The starting design is a 94-residue minibinder that lays its first helix across the strands and neighboring loops of its target, the plasmid partitioning protein ParA from the Pseudomonas syringae group. Every structure and effect described here is computed, and none is measured.

Target sequence: MSLHLCRIVDGELWIKSQRVCMPYPVDTFLLSGGKVLIRLEPSAGKVFNRNIFAILMTGEVLWQIDESPHGTQADKPFISLCCDDNDQIVVGCWNGVTYAVDAENGEIRVIQFDK

Starting binder: SNNNAQRVRLKFQLQIILRALKRLARQKREGKYTEKDQKALERAVKELNETIEAVQRVPKGKEVLAQYADELIEKLNELGRYELAAKVKEVAEN

Computed backbone of the complex, before any changes:
């Protein structure tokens, strides 16, 4: 990404010279489809399950991920975020379920991995 | 494909391990490192060793490890785990 200037400084996302404000520290980001996808790390004791955002290169939020509908626990944030070999956005939830994420709107659908 | 799924699982496990190491390194830097943190470090070390074994069995697994190697090495060195940091470097580069 030679023209991309995305970086995390003290838990804050910077796109070029613009700081993107988030309610919790940004733990990681990845670039997908011309967007910056970020996972926030909520404070201990805070429930913030919809902790993944897609950010346009302008700094505007395109979407916030859907909350997982599975399991009975209230505290089930997303804990992993990557792209797979086919550039599909894949997230792992604290409840143990893995989802594919729609790159245009943040909707999720279940994926299962066999051993 | 099955190989795609295996590589995703490796990425997820490495991210979980890296997050744990980052938290532990922060605890150490802030002077808040406890016996519970030491036990968590031993668990993260065990998990990383198991993941490195999986990396070597999964096609292109070393390329996945390489994506996280610099951060892993940095945090392991901050936590005094120099031999494991060297192992990560060796596996990611070979």
């Amino acid at each position: 990404m030679s023209l991309h200037l995305c970086r995390i400084v003290d838990g804050e996302l910077w796109i070029k010279s613009q700081r993107v404000c988030m309610p919790y520290p940004v733990d990681t980001f990845l670039l997908s489809g011309g967007k910056v996808l970020i996972r926030l790390e909520p404070s201990a004791g805070k429930v913030f399950n919809r902790n993944i955002f897609a950010i346009l290169m302008t700094g505007e939020v395109l979407w916030q991920i859907d909350e997982s509908p599975h399991g009975t626990q209230a505290d089930k944030p997303f804990i992993s975020l990557c792209c797979d070999d086919n550039d599909q956005i894949v997230v792992g939830c604290w409840n143990g379920v893995t989802y594919a994420v729609d790159a245009e709107n943040g909707e999720i659908r279940v994926i299962q991995f066999d051993k | 494909s099955n190989n795609n799924a295996q590589r995703v699982r490796l990425k997820f496990q490495l991210q979980i391990i890296l997050r744990a190491l980052k938290r532990l390194a922060r605890q150490k830097r802030e002077g808040k490192y406890t016996e519970k943190d030491q036990k968590a470090l031993e668990r993260a070390v065990k998990e990383l060793n198991e993941t490195i074994e999986a990396v070597q069995r999964v096609p292109k697994g070393k390329e996945v490890l390489a994506q996280y190697a610099d951060e892993l090495i940095e945090k392991l060195n901050e936590l005094g785990r120099y031999e494991l940091a060297a192992k990560v470097k060796e596996v990611a580069e070979n």

Near the start of helix 1, binder N4 hydrogen bonds to target D84 and the backbone of D85, while binder R7 forms a salt bridge with D85. Next, binder V8 and K11 rest against target C82. Binder F12 covers target S80, C82, V90, V91, G92 and T98, and binder Q15 hydrogen bonds to the backbone of target L81. Farther along, binder I16 meets target I79, binder R19 sits near target R39, and binder K22 pairs with target D27. This design is the first template, meaning the best design so far, from which each candidate is made.

Problem: How would you describe the predicted impact of R7A/Q15I on binding?

Solution: Strongly negative, most likely. The candidate has no reliable placement on the target. Alanine cannot keep the salt bridge to target D85, and isoleucine's side chain cannot hydrogen bond to target L81. Either loss could be responsible.

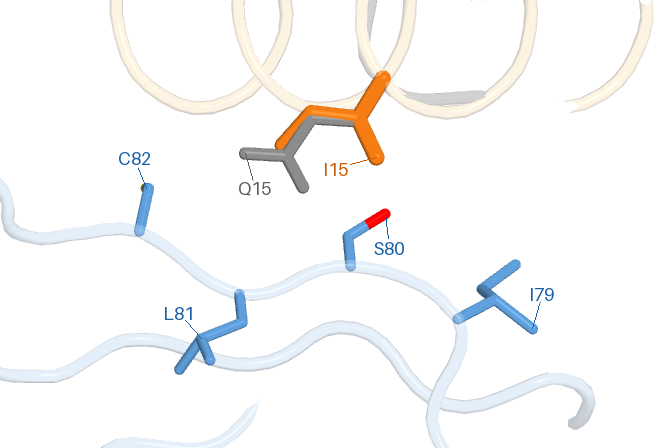
Q15I overlaid on the template's pose near target I79, S80, L81 and C82, with the old side chain gray, the new one orange and target residues blue. Each close-up shows one of several predicted models, with close polar atoms joined by dashes; some don't hold up in repeat predictions, and the text doesn't count them.

Problem: Is Q15F expected to disrupt the binder's association with the target?

Solution: Yes, predicted association is badly disrupted, and no clear binding mode emerges. Glutamine lies against target S80 and bonds to the L81 backbone. A bulky ring with no amide probably cannot fill that role.

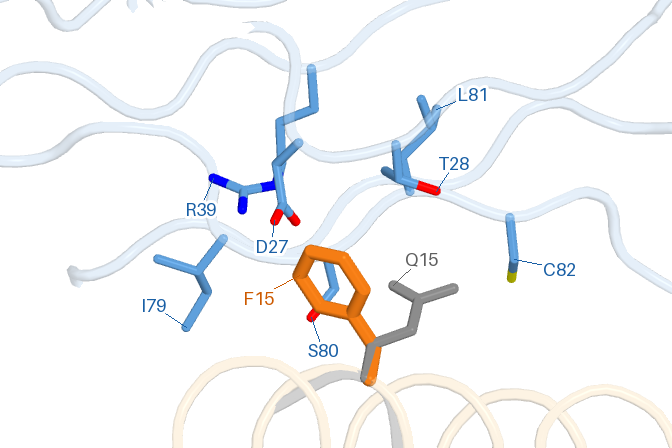
Q15F overlaid on the template's pose, near target I79, S80, L81 and C82.

Problem: Does N4R/A5G/R7T/K75D reduce how well the binder is predicted to hold on?

Solution: Yes, the modelled hold is greatly reduced, and the placement becomes uncertain. Binder A5 and K75, the latter in helix 3, have no stable target contacts in the template. Suspicion therefore falls on replacing N4 and R7, which engage the target's D84 and D85.

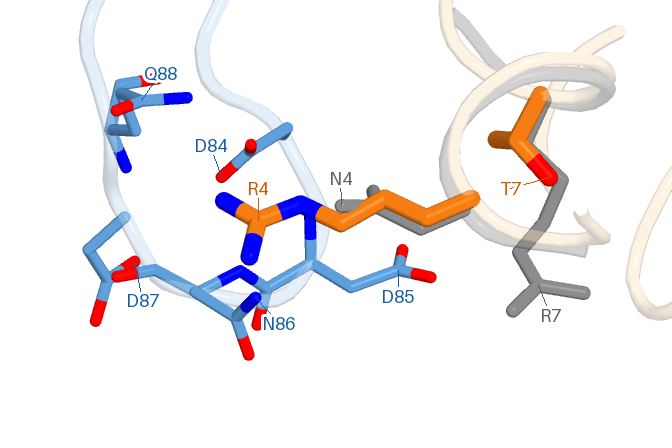
N4R and R7T overlaid on the template's pose, beside target D84, D85 and N86.

Problem: Can you tell me whether R7P/V8A improves or worsens predicted binding?

Solution: It worsens it sharply, leaving no dependable pose. Proline removes the charge that pairs with target D85 and tends to break helices. Alanine offers less surface than valine to target C82 and D84. These possible costs cannot be separated here.

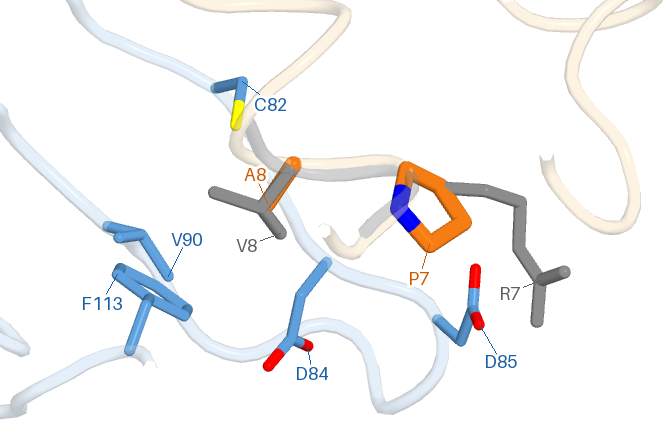
R7P and V8A overlaid on the template's pose, near target C82, D84 and D85.

Problem: What impact is N4K/I16L expected to have on binding?

Solution: A very negative one, most likely, with no settled position for the binder. Lysine replaces the short amide that bonds to target D84 and D85, and leucine reshapes the side chain touching target I79. Offering those aspartates a positive charge is apparently not enough.

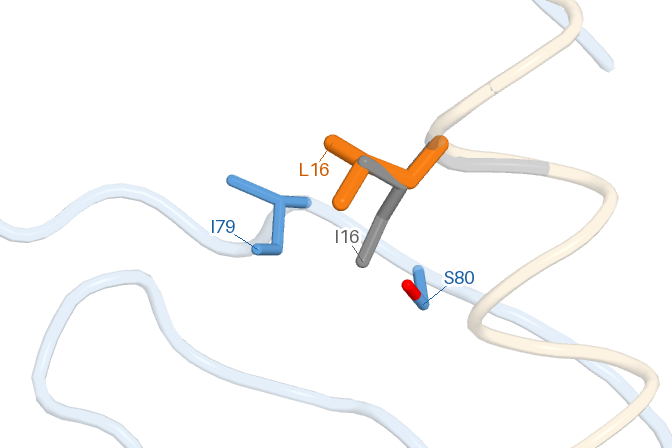
I16L overlaid on the template's pose, beside target I79 and S80.

Problem: Does K11H/R19Y disrupt the modelled association?

Solution: No, predicted association is strongly promoted. Histidine keeps the contact with target C82 but loses lysine's hydrogen bond to the C83 backbone. Tyrosine removes a positive charge near target R39, and it leans on and hydrogen bonds to target E41. Either mutation could supply the gain, and both enter the template.

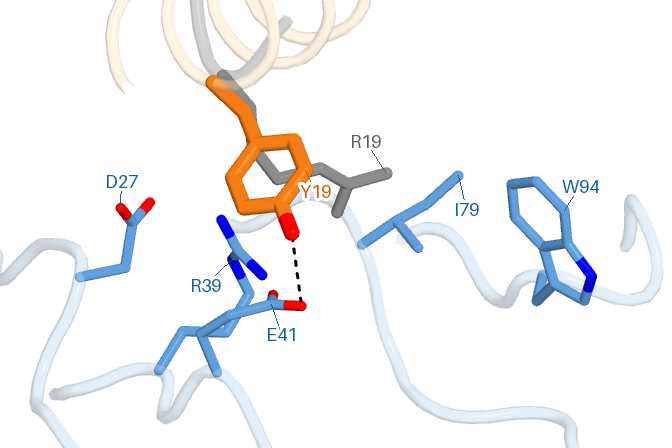
R19Y among target D27, R39, E41, I79 and W94.

Problem: Does N4D/Q15A loosen the binder's predicted hold?

Solution: Yes, the computed hold is much weaker. Aspartate keeps the bond to the target's D85 backbone, but loses the one to D84 and brings negative charge close to both. Alanine touches target I79 and S80 without bonding to L81. The binder shifts, and its F12 leaves target S80 and C82. New contacts, such as binder I16 with target W94, do not appear to compensate.

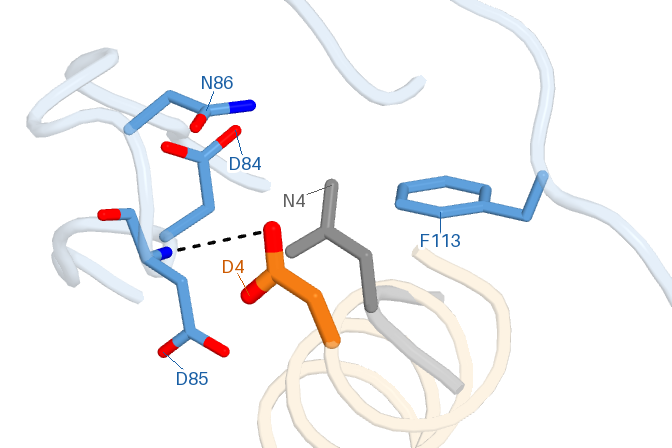
N4D beside target D84, D85, N86 and F113.

Problem: Does Q6M/V8A/F12Y/K22F improve or worsen computed binding?

Solution: It worsens it greatly, and no trustworthy pose remains. Binder Q6 has no lasting target contact, but the other positions do. V8A trims a packing side chain, F12Y adds a hydroxyl at a largely nonpolar patch, and K22F removes the charge paired with target D27. Any of these could contribute.

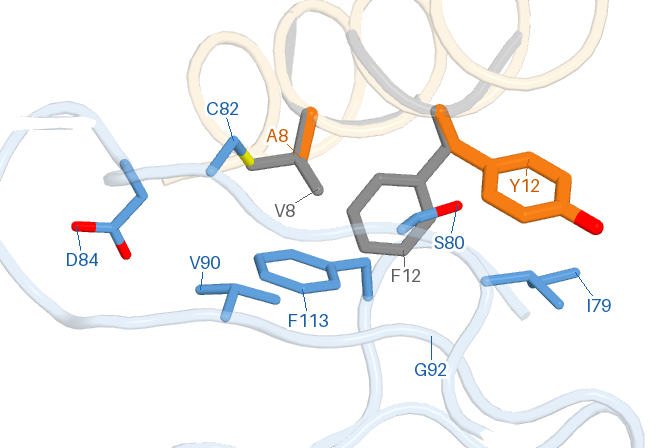
F12Y and V8A overlaid on the template's pose, near target S80, C82, V90 and F113.

Problem: How would you describe the modelled impact of F12I/Y19F?

Solution: Strongly negative, most likely. Where phenylalanine spreads across the target's strands, isoleucine only grazes S80 and T98. Removing the hydroxyl from binder Y19 ends its hydrogen bond to target E41, and binder V8 also loses touch with target C82.

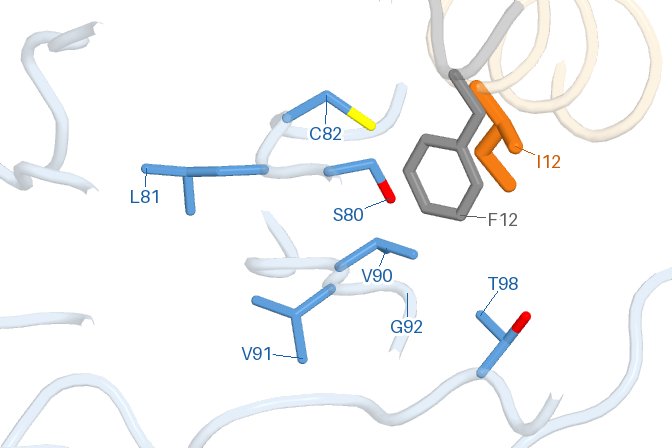
F12I over target S80, C82, V90, G92 and T98.

Problem: Is N2K predicted to disrupt association with the target?

Solution: No, computed association is essentially unaffected. Asparagine only brushes target D114, and lysine finds no consistent partner, so this tip of helix 1 seems to contribute little. The template keeps N2.

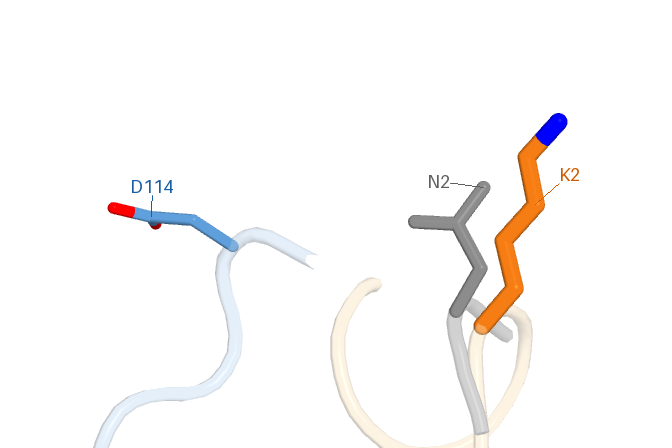
N2K near target D114.

Problem: Does N4T/A5G/F12L/I16M reduce the expected hold on the target?

Solution: Yes, the predicted hold is far weaker. Threonine trades the hydrogen bonds to target D84 and D85 for contact with F113, which glycine now hardly reaches. Leucine meets target C82, V90 and F113 but covers less of the strands than phenylalanine, while methionine stays on target I79. The pose moves, and binder K22 loses a hydrogen bond to the target's D27 backbone.

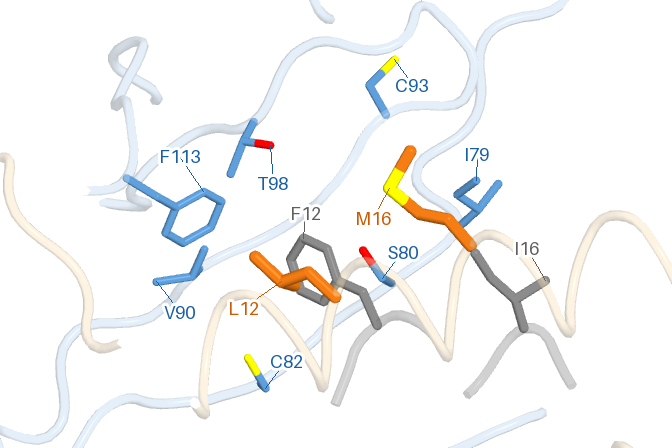
F12L and I16M near target I79, S80, C82, V90 and F113.

Problem: Can you tell me whether N2Q/A5G/Y19R/A86S improves or worsens predicted binding?

Solution: It improves it, and all four mutations join the template. The restored R19 gives up tyrosine's contacts with target E41 for a salt bridge to D27 and a hydrogen bond to the I79 backbone. It is again near target R39, so that like charge seems tolerable.

Binder Q2 only skims target D114 and K115, and binder S86 in helix 4 makes no regular contact. Glycine largely gives up alanine's contact with target F113, which binder N4 now touches, while binder I16 leaves target I79. No single mutation can claim the gain.

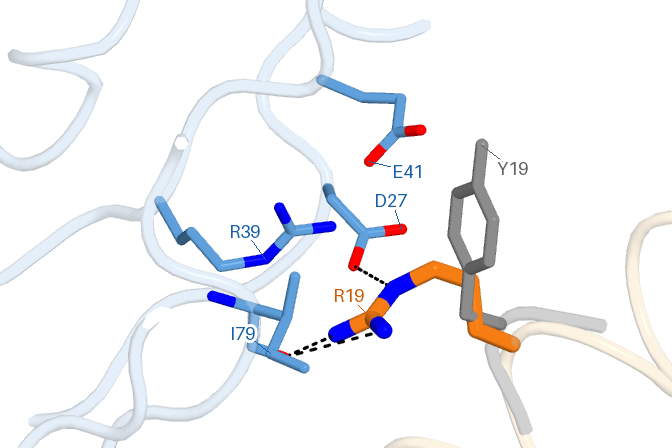
Y19R among target D27, R39, E41 and I79.

Problem: What is the predicted impact of F12E on binding?

Solution: Severely negative, most likely. The binder no longer has a convincing pose. Glutamate replaces a broad ring with a charged group that is probably costly to bury against target C82, V90 and G92.

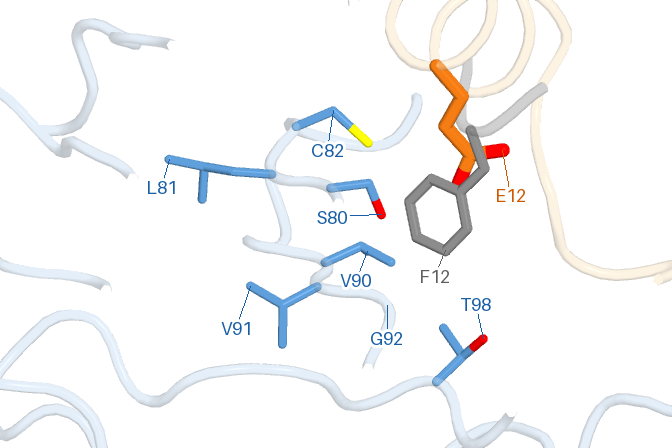
F12E with target S80, C82, V90, G92 and T98.

Problem: Does H11I disrupt the binder's computed association?

Solution: No, predicted association is promoted, and I11 is carried forward. Like histidine, isoleucine rests on target C82, and a nonpolar side chain may suit that cysteine better. Elsewhere, binder I16 regains target I79 and binder F12 loses target T98. Binder R19 moves against target E41, giving up its bonds to D27 and the I79 backbone. These mixed changes do not fully explain the gain.

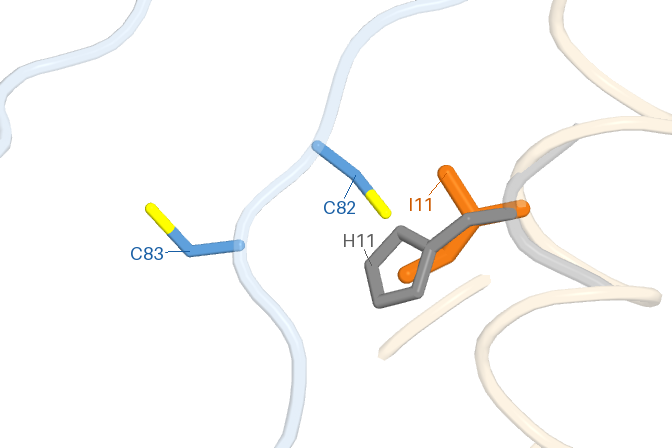
H11I beside target C82 and C83.

Problem: Does N4Y/Q15N weaken the modelled hold?

Solution: Yes, the predicted hold drops steeply, and the binder's position is unresolved. Tyrosine may be too large to reproduce asparagine's bonds to target D84 and D85. At binder position 15, asparagine keeps the amide but is one carbon shorter, so it may not reach target L81.

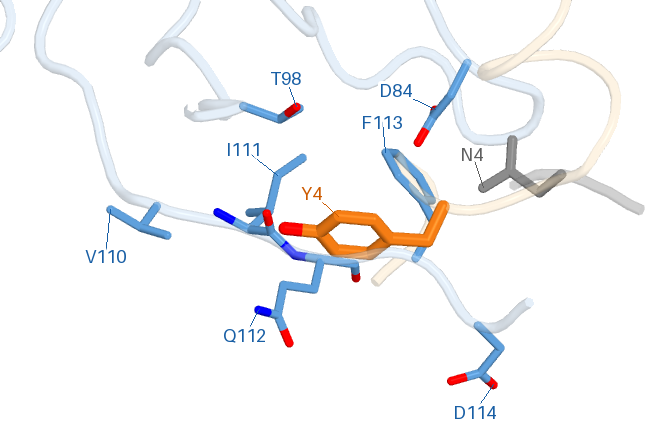
N4Y overlaid on the template's pose, near target D84, Q112, F113 and D114.

Problem: Is N4R/G5N/R7F/A92V expected to improve or worsen binding?

Solution: It worsens predicted binding considerably. Arginine touches target D84 without asparagine's hydrogen bonds, and phenylalanine swaps the D85 salt bridge for glancing contact. Binder N5 and R9 gain contact with target F113, while binder V92 in helix 4 has no steady partner. The added packing seems a poor exchange for the lost polar bonds.

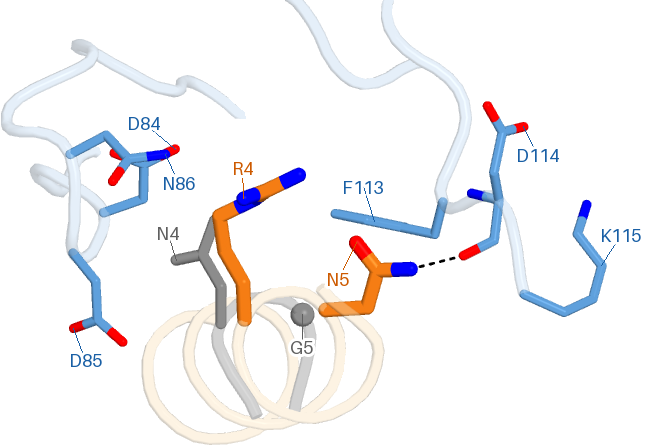
N4R and G5N near target D84, D85, F113 and D114.

Problem: How would you describe the computed impact of N4H?

Solution: Strongly negative, most likely. Histidine still lies against target D85, but the hydrogen bonds to D84 and the D85 backbone disappear, along with the F113 contact. As a lone mutation, it suggests that asparagine's particular size and bonding geometry matter here.

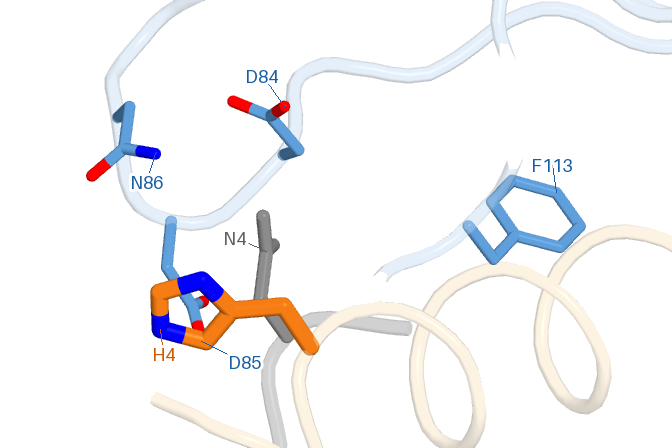
N4H beside target D84, D85, N86 and F113.

The best design overall is the H11I candidate, which differs from the start by N2Q/A5G/K11I/A86S, with position 19 back at arginine. It is predicted to bind far better than the starting design, and its interface is modelled with confidence.

Final binder: SQNNGQRVRLIFQLQIILRALKRLARQKREGKYTEKDQKALERAVKELNETIEAVQRVPKGKEVLAQYADELIEKLNELGRYELASKVKEVAEN

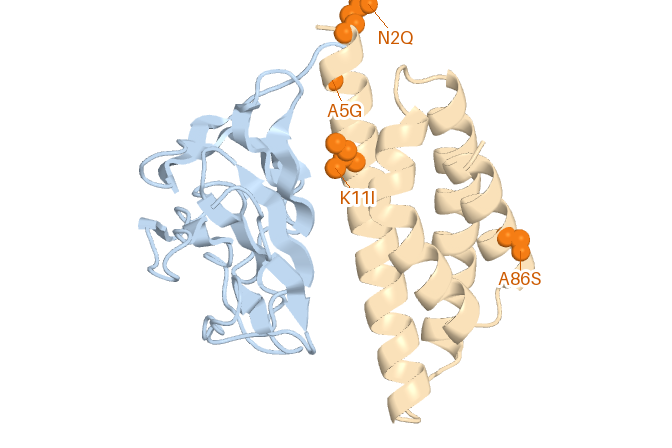
The final complex, with the target pale blue, the binder pale orange and side chains that differ from the start shown as orange spheres.

Against ParA, the predictions favor a helix with a nonpolar center and precisely placed polar groups. The clearest preferences, each backed by a single mutation, are at binder positions 4, 12 and 15. They call for asparagine to bond with target D84 and D85, phenylalanine to cover the strands around target C82 and V90, and glutamine to reach the target's L81 backbone. At binder position 11, isoleucine is favored over histidine against target C82.

Binder R7 and K22 supply positive partners for target D85 and D27, and binder V8 and I16 add nonpolar packing, though these positions are only tested in combinations. Binder position 19 accommodates tyrosine or arginine, with arginine forming a salt bridge to target E41 in the final model. The predictions argue against shrinking or charging the binder's F12, replacing the amides at N4 and Q15, placing negative charge beside the target's D84 and D85, or giving up polar bonds for extra contact with target F113.